The binder covers a largely hydrophobic patch on arginine decarboxylase from Alteromonas, formed by two helical stretches and a loop and edged with charged side chains. It is a 74-residue minibinder that lays its second and third helices across this surface.

Target sequence: MSKQHYHIEVFQDLILVTLRGRWDMSTNIQYLAALGDTLNARRCRAFDIIVDMRTWEVPDSVAFARMKAPIQLDRRNQRSEVWLEDETTNVEHIAAKFFNEQNFKLKRTKNTGAFLKTIDPIFDDEAKAHIIEWATRHDLDEQICR

Starting binder: QLLALRDSVSDAEFEEIMAFFGDTFDEVISAELEARAEEEEGLTEEELIERIPEDFVETMIKNWPSLRKLLASQ

In silico complex, binder last:
């Protein structure tokens, strides 16, 4: 539990992702493979992605950027993406690339209050209840050493 | 040391994997050596130098079927 660097959960059309801790390249490879498989399993079905990256220490190396450059995730049927960040999250470079490459608007939030306000108009009551339960379950109690 | 996992894939698959990772391989190994030397008690530097390349190759091989699908605009 406390050693898990990422988790991917699928609920209906929601893909719920947690990112935690400091990643090495092996973790990054494992994550991209898992996320890619998850997206490919959607086939033609629409989906939304929510990413909880509170406390995540984003890999920041030339090797990481070079490895990711040729990878393209199939997001053509993706309807939305919402990020739950905190003050330690430094993902501006990822966000900038996202805006240039996607046909939907990335919604970034820096705290739980903003997160709840952002998801409220996007999802129905059942989906919102699940998202709230999920984010609560993955709150700092599962944090990885910083 | 020997990369025993090399025999678990075809020569063609291994060449694809190394072509994809080749430019970054040394940089990744160096970074992982530094990181694991701080975290892994009980292993000597010599043991880490041998093990880290094997662990990385294992990760590449295990995940290559999935990663390959992401590289092509099919």
């Amino acid at each position: 539990m406390s050693k898990q660097h990422y988790h991917i959960e699928v609920f209906q059309d929601l893909i719920l992702v947690t990112l935690r801790g400091r990643w090495d390249m092996s973790t990054n490879i494992q994550y991209l493979a898992a996320l890619g498989d998850t997206l490919n399993a959607r086939r033609c079905r629409a989906f939304d992605i929510i990413v909880d990256m509170r406390t995540w220490e984003v890999p920041d190396s030339v090797a990481f950027a070079r490895m990711k450059a040729p990878i393209q995730l199939d997001r053509r049927n993706q309807r939305s993406e919402v990020w739950l960040e905190d003050e330690t999250t430094n993902v501006e470079h990822i966000a900038a690339k996202f805006f240039n490459e996607q046909n939907f608007k990335l919604k970034r939030t820096k705290n739980t209050g903003a997160f709840l306000k952002t998801i409220d108009p996007i999802f129905d009551d059942e989906a919102k209840a699940h998202i709230i339960e999920w984010a609560t379950r993955h709150d700092l109690d599962e944090q990885i050493c910083r | 040391q020997l990369l025993a996992l090399r025999d678990s894939v075809s020569d063609a698959e291994f060449e694809e994997i190394m072509a994809f990772f080749g430019d970054t391989f040394d940089e990744v190994i160096s970074a992982e050596l530094e990181a694991r030397a701080e975290e892994e008690e009980g292993l000597t530097e010599e043991e880490l130098i041998e093990r880290i390349p094997e662990d990385f190759v294992e990760t590449m091989i295990k995940n290559w079927p999935s990663l390959r699908k992401l590289l092509a605009s099919q």

All structures and binding effects here are computed, and none has been tested by experiment. Each variant is compared with the parent sequence, the best design so far. Residues belong to the binder unless marked as the target's.

## Variant 1

Q: Glu27 grazes target Val62 and Ala63, Glu32 hydrogen-bonds to target Ser26, and Ser66 to target Asp37. Would Glu27Tyr/Glu32Ser/Ser66Asp disrupt binding?

A: Yes, severe disruption is predicted, with no reliable pose. Asp66 may repel target Asp37, and Ser32 may be too short to keep the glutamate's hydrogen bonds.

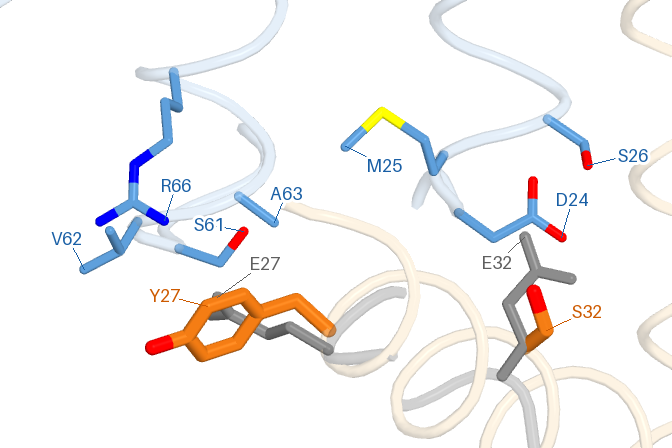
Glu32Ser and Glu27Tyr overlaid on the parent pose, with old side chains gray, new ones orange, and target residues including Ser26 and Val62 blue. Dashes in these pictures mark polar contacts in a single prediction; the text follows the consensus of the predictions, so the two can differ.

## Variant 2

Q: Thr24 in helix 2 rests against target Arg66, while Ala72 has no steady contact. Does Thr24Phe/Ala72Tyr send binding up, down, or leave it flat?

A: Up, in the model, and both swaps carry forward. Phe24 keeps target Arg66 and adds target Met67, whose flexible, nonpolar side chain probably suits an aromatic ring. Tyr72 finds no lasting partner.

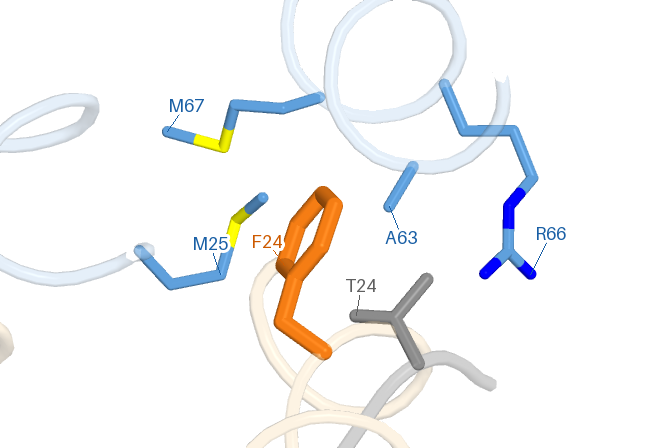
Thr24Phe beside target Met25, Arg66 and Met67.

## Variant 3

Q: Phe24 touches target Arg66 and Met67; Thr59, target Ser26, Ile29 and Gln30; and Leu70, target Gly36, Ile71 and Leu73. Might Phe24Tyr/Thr59Ile/Leu70Ala bind more poorly?

A: Yes, poorer binding is expected. Tyr24 and Ile59 keep the same partners, but Ala70 retains only a backbone hydrogen bond to target Gln72. Lost leucine packing is the likeliest cause.

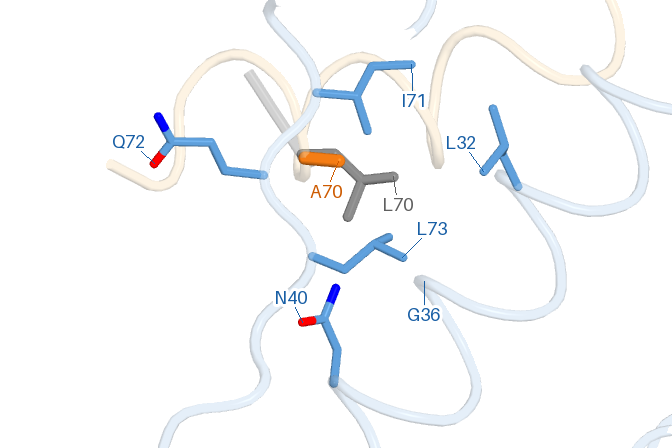
Leu70Ala near target Gly36, Ile71 and Leu73.

## Variant 4

Q: Along helix 3, Phe56 meets target Met25 and Ile29, Ser66 bonds to target Asp37, and Leu70 nestles against the target's loop. Would Phe56Met/Ser66Gly/Leu70Phe disrupt binding?

A: Yes, predicted binding falls sharply, and no dependable complex emerges. Glycine removes a hydroxyl and may loosen the helix, while Phe70 may crowd its site.

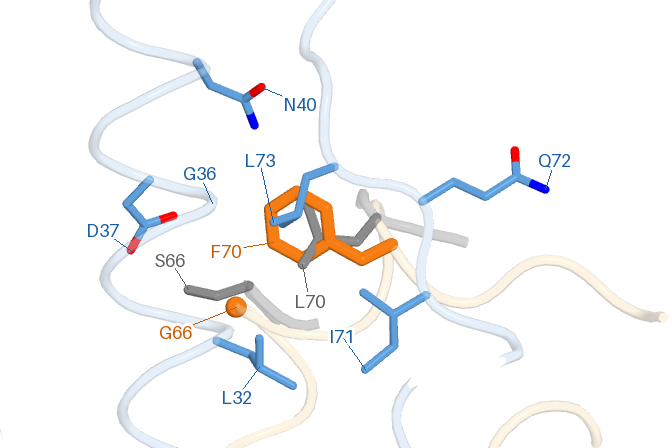
Leu70Phe and Ser66Gly near target Gly36, Asp37 and Ile71.

## Variant 5

Q: Phe21 lies against target Ile29 and Met67, Asp23 brushes target Arg66, and Glu27 brushes target Ala63. Up, down, or flat: how does Phe21Val/Asp23Trp/Glu27Arg affect binding?

A: Down, by prediction, and the binder shifts. Trp23 reaches target Pro70, but Val21 loses contact and Arg27 sits against target Arg66. Lost packing and charge repulsion plausibly outweigh the gain.

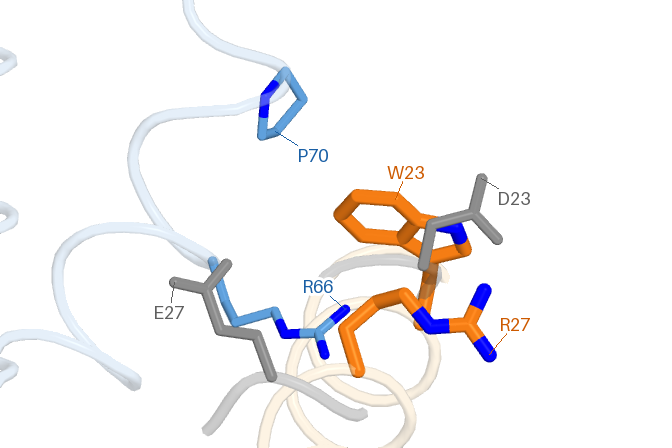
Glu27Arg and Asp23Trp near target Arg66 and Pro70, with the parent overlaid on the new pose.

## Variant 6

Q: Pro53 in helix 3 makes no steady contact with the target. Might Pro53Arg be expected to bind more poorly?

A: No; it is predicted to bind better and joins the parent sequence. Arg53 also stays off the target, so contacts do not explain the gain. Replacing proline, which lacks a backbone hydrogen-bond donor, may steady the helix.

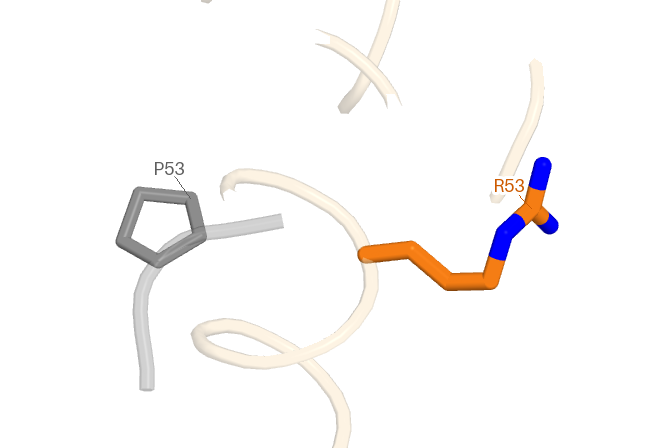
Pro53Arg with the parent overlaid on the new pose and no target residue near enough to draw.

## Variant 7

Q: Neither Gly22 in helix 2 nor Asp55 in helix 3 consistently touches the target. Would Gly22Arg/Asp55Arg disrupt binding?

A: No, modeled binding looks undisturbed, and the parent sequence stands. Arg55 forms a salt bridge with target Asp24 and a hydrogen bond to target Thr27, while Arg22 stays clear. Asn63 loses target Ile29 and Gln30, perhaps offsetting those bonds.

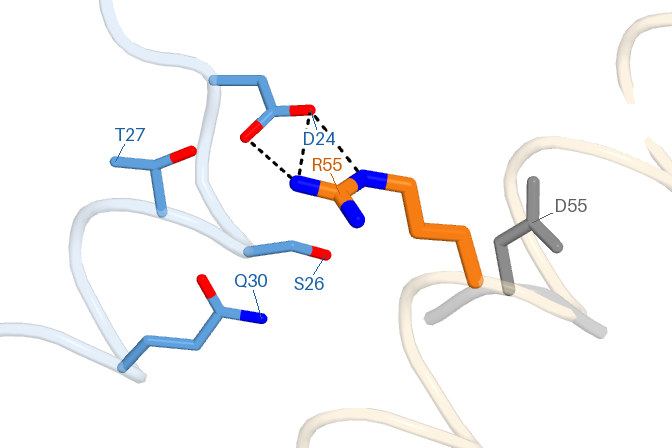
Asp55Arg beside target Asp24, Ser26 and Thr27.

## Variant 8

Q: Phe20 covers target Met67 and Pro70, and Asp23 skims target Arg66. Is binding up, down, or flat with Phe20Trp/Asp23Lys?

A: Down, as computed. Trp20 keeps both partners, but Lys23 has none, and Phe21 and Asn63 lose target Ile29. The larger ring may disturb nearby packing, or lysine may be unwelcome near the target's arginine.

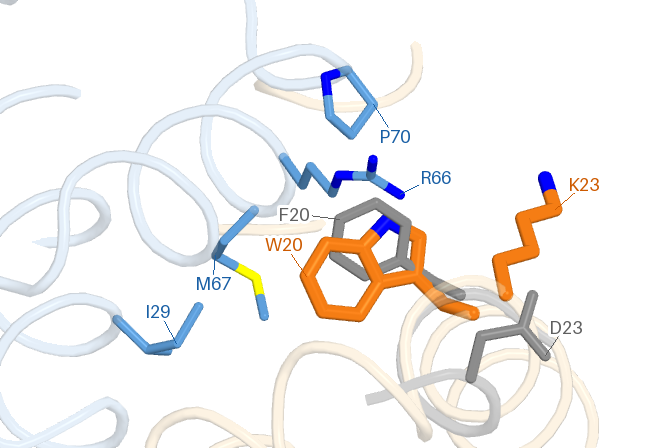
Phe20Trp and Asp23Lys near target Arg66, Met67 and Pro70.

## Variant 9

Q: Val28 contacts target Met25, and Leu67 sits on target Leu32 and Ala33. Might Val28Phe/Leu67Glu bind more poorly?

A: Yes, far poorer binding is expected, with no trustworthy pose. Burying glutamate against nonpolar residues is probably costly, and Phe28 may also be too bulky.

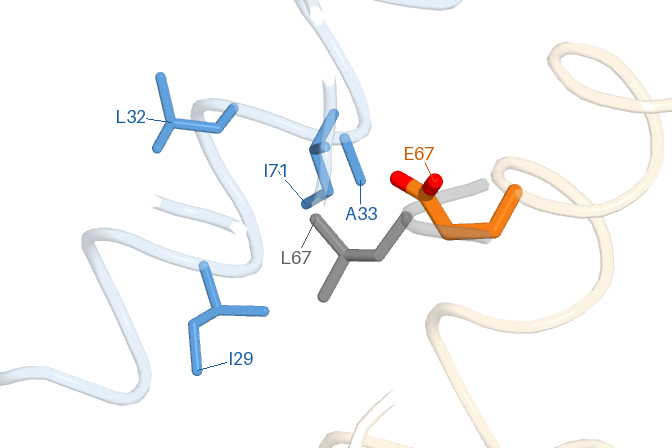
Leu67Glu near target Ile29, Leu32 and Ala33.

## Variant 10

Q: Tyr72, at the end of helix 3, has no stable target partner. Would Tyr72Ala disrupt binding?

A: No, predicted binding is about the same, so Tyr72 stays. Ala72 touches target Gln72 and makes a backbone hydrogen bond to target Pro70, without evident benefit. This reversal suggests that Phe24 supplies the gain in variant 2.

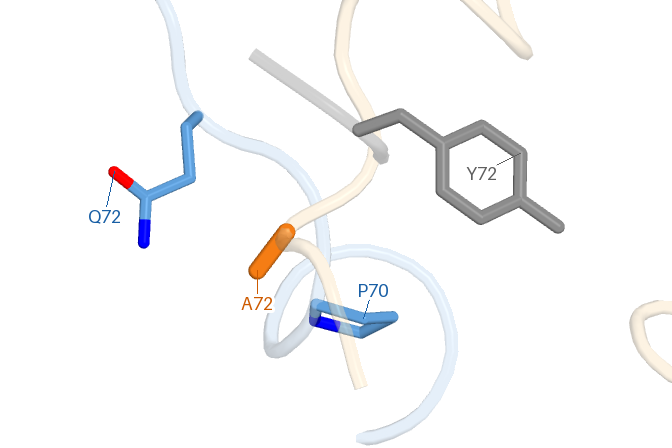
Tyr72Ala near target Pro70 and Gln72, with the parent overlaid on the new pose.

## Variant 11

Q: Phe56 spans target Met25 and Ile29. Up, down, or flat: what does Phe56Leu do to binding?

A: Flat, in the model, and the swap is not kept. Leu56 holds only target Met25, suggesting that a smaller hydrophobic side chain suffices here.

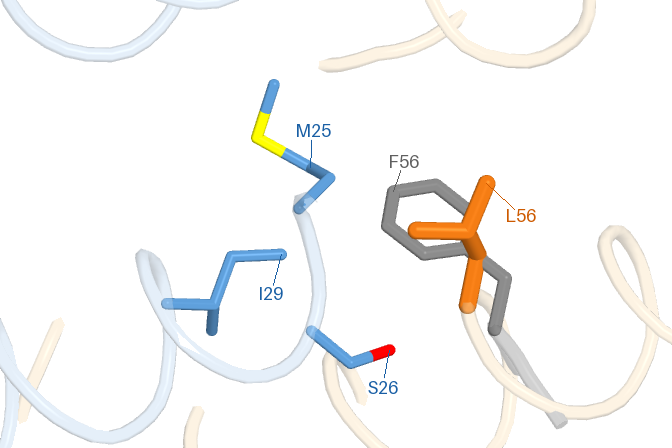
Phe56Leu beside target Met25, Ser26 and Ile29.

## Variant 12

Q: Asp23 just reaches target Arg66, Glu41 lies in a loop without target contact, and Phe56 meets target Met25 and Ile29. Might Asp23Ser/Glu41Pro/Phe56Leu bind more poorly?

A: No; better binding is expected, and all three swaps carry forward. Ser23 still grazes target Arg66, Leu56 and now Phe24 touch target Met25, and Glu27 gains target Val62. Phe56Leu alone is neutral, which points to the other swaps or the combination. Pro41, still off the target, may stiffen its loop.

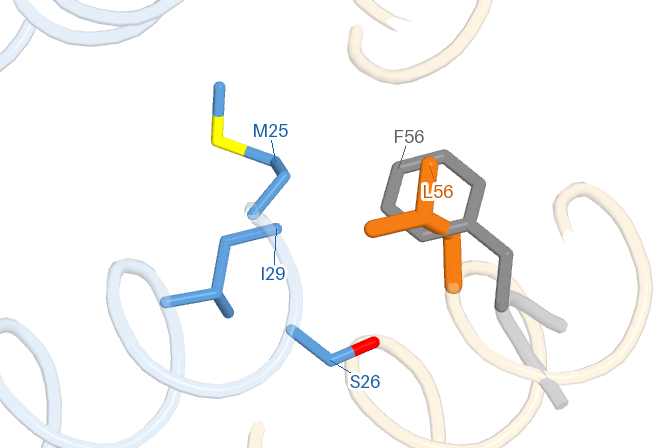
Phe56Leu with target Met25, Ser26 and Ile29.

## Variant 13

Q: Leu67 now rests on target Ile29 and Ala33. Would Leu67Ala disrupt binding?

A: Yes, predicted binding weakens. Ala67 holds neither partner, and Leu70 trades target Gly36 for target Leu32. This single swap suggests that position 67 needs enough nonpolar bulk to reach the target helix.

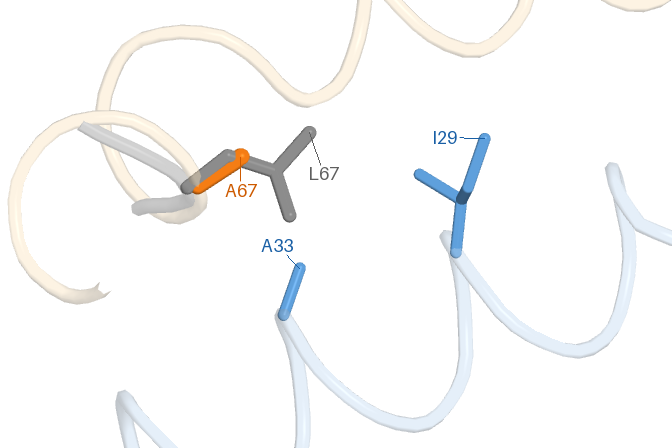
Leu67Ala opposite target Ile29 and Ala33.

## Variant 14

Q: Leu56 touches target Met25, and Leu70 fits among target Gly36, Ile71 and Leu73. Is binding up, down, or flat with Leu56Phe/Leu70Gln?

A: Far down, by prediction. Phe56 regains target Ile29, but Phe24 loses target Met25, and Gln70 loses target Leu73 while keeping its backbone bond. Since phenylalanine and leucine at 56 fare alike in variant 11, a polar amide in the hydrophobic site at 70 is the main suspect.

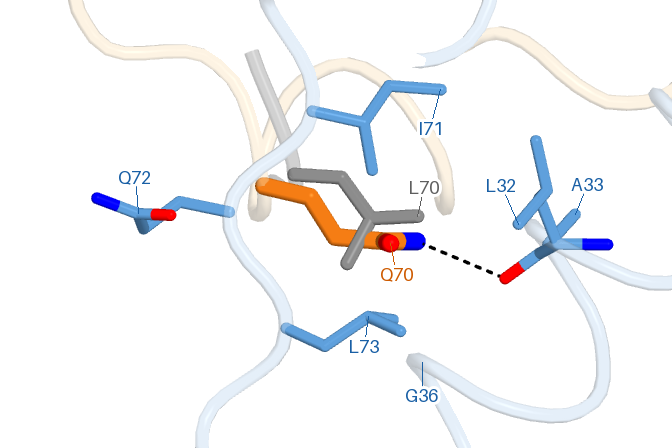
Leu70Gln among target Gly36, Ile71, Gln72 and Leu73.

## Variant 15

Q: Phe20 covers target Met67 and Pro70, Glu32 hydrogen-bonds to the backbone of target Met25, and Met60 meets target Ile29. Might Phe20Asp/Glu32Tyr/Met60Ala bind more poorly?

A: Yes, much poorer binding is expected, and the binder cannot be placed with confidence. The swaps probably remove two hydrophobic contacts and a hydrogen bond, though their shares cannot be separated.

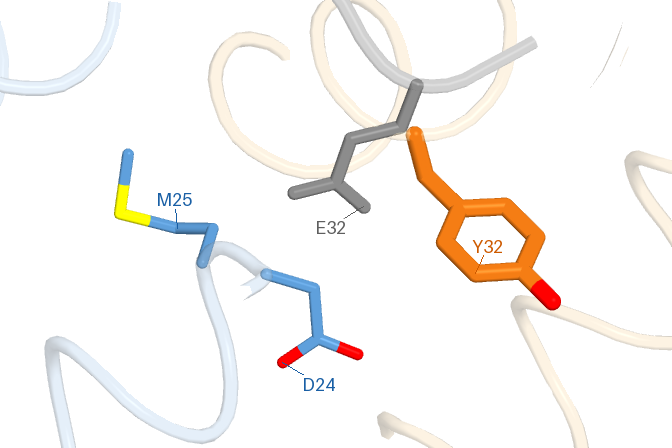
Glu32Tyr overlaid on the parent pose beside target Asp24 and Met25.

## Variant 16

Q: Phe24 contacts target Met25, Arg66 and Met67, Ala31 has no steady partner, and Leu71 lies on target Pro70 and Ile71. Would Phe24Thr/Ala31Leu/Leu71Phe disrupt binding?

A: Yes, severely, in the model. Thr24 only skims target Arg66 and Met67, Leu31 brushes target Ser61 and Ala63, and Phe71 keeps both partners. Phe20 also loses target Met67. Removing the ring at 24 likely matters, although it is not tested alone.

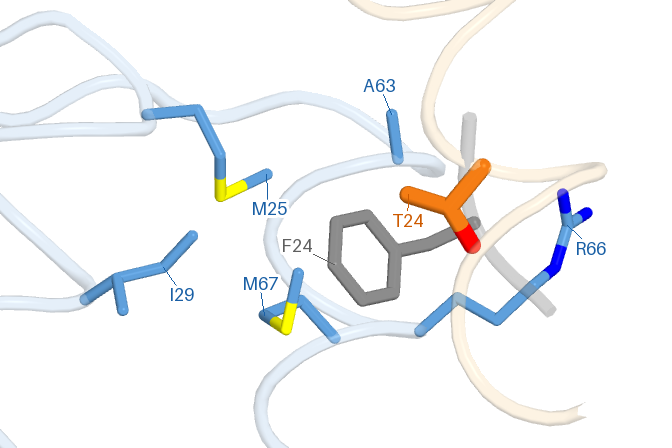
Phe24Thr near target Met25, Arg66 and Met67.

## Variant 17

Q: Glu27 touches target Val62 and Ala63 and forms a salt bridge with target Arg66, while Ser73 grazes target Gln72. Up, down, or flat: how does Glu27Thr/Ser73His affect binding?

A: Flat, as computed, so neither swap is kept. Thr27 touches all three partners without a charge, and His73 remains marginal. The salt bridge seems dispensable.

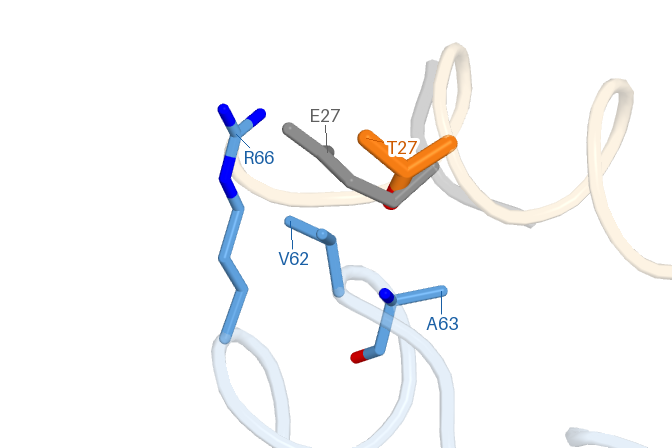
Glu27Thr beside target Val62, Ala63 and Arg66.

## Variant 18

Q: Ser23 brushes target Arg66, Leu70 meets target Gly36, Ile71 and Leu73, and Leu71 covers target Pro70 and Ile71. Might Ser23Asn/Leu70Gly/Leu71Ile bind more poorly?

A: Yes, weaker binding is expected. Asn23 loses contact, Gly70 keeps only the backbone bond, and the new isoleucine misses target Pro70. Thinner packing against the target's loop is a plausible reason.

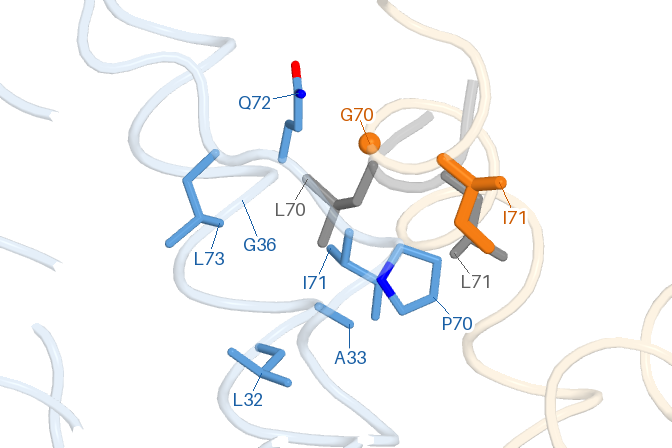
Leu70Gly and Leu71Ile near target Pro70, Ile71 and Leu73.

## Variant 19

Q: Met60 in helix 3 leans on target Ile29. Would Met60Arg disrupt binding?

A: Yes, predicted binding drops steeply, leaving no convincing pose. A charge is probably hard to accommodate against the target's isoleucine, and it may also upset the binder's own packing.

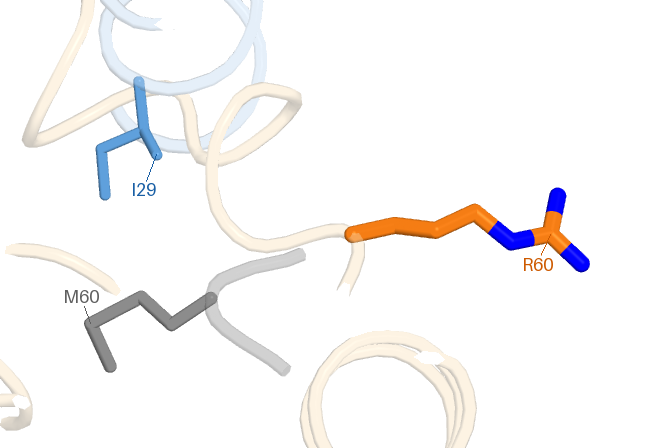
Met60Arg overlaid on the parent pose beside target Ile29.

## What the target wants

Variant 12 is the best design overall and is predicted to bind far better than the start. It carries Asp23Ser/Thr24Phe/Glu41Pro/Pro53Arg/Phe56Leu/Ala72Tyr.

Final binder: QLLALRDSVSDAEFEEIMAFFGSFFDEVISAELEARAEEEPGLTEEELIERIREDLVETMIKNWPSLRKLLYSQ

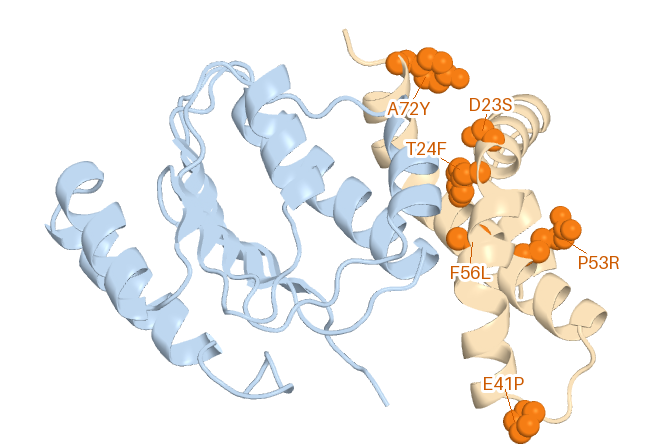
The final complex, with the target pale blue, the binder pale orange, and side chains that differ from the start as orange spheres.

The predictions favor a hydrophobic face across two helices. On helix 2, Phe20, Phe24 and Val28 together cover target Met25, Met67 and Pro70. On helix 3, leucine or phenylalanine at 56 meets target Met25, Met60 and Leu67 cover target Ile29, and Leu70 and Leu71 hold the loop around target Ile71.

Polar contacts border that face: Glu32 bonds to the backbone of target Met25, Thr59 to target Ser26, and Ser66 to target Asp37, though none is tested alone. Position 27 accepts glutamate or threonine, and salt bridges at the rim bring no clear predicted gain. Away from the interface, arginine is favored over proline at 53.

The predictions argue most directly against arginine at 60 and alanine at 67. Combined swaps also caution against replacing Leu70, putting charge on the hydrophobic face, or setting like charges beside target Asp37 and Arg66.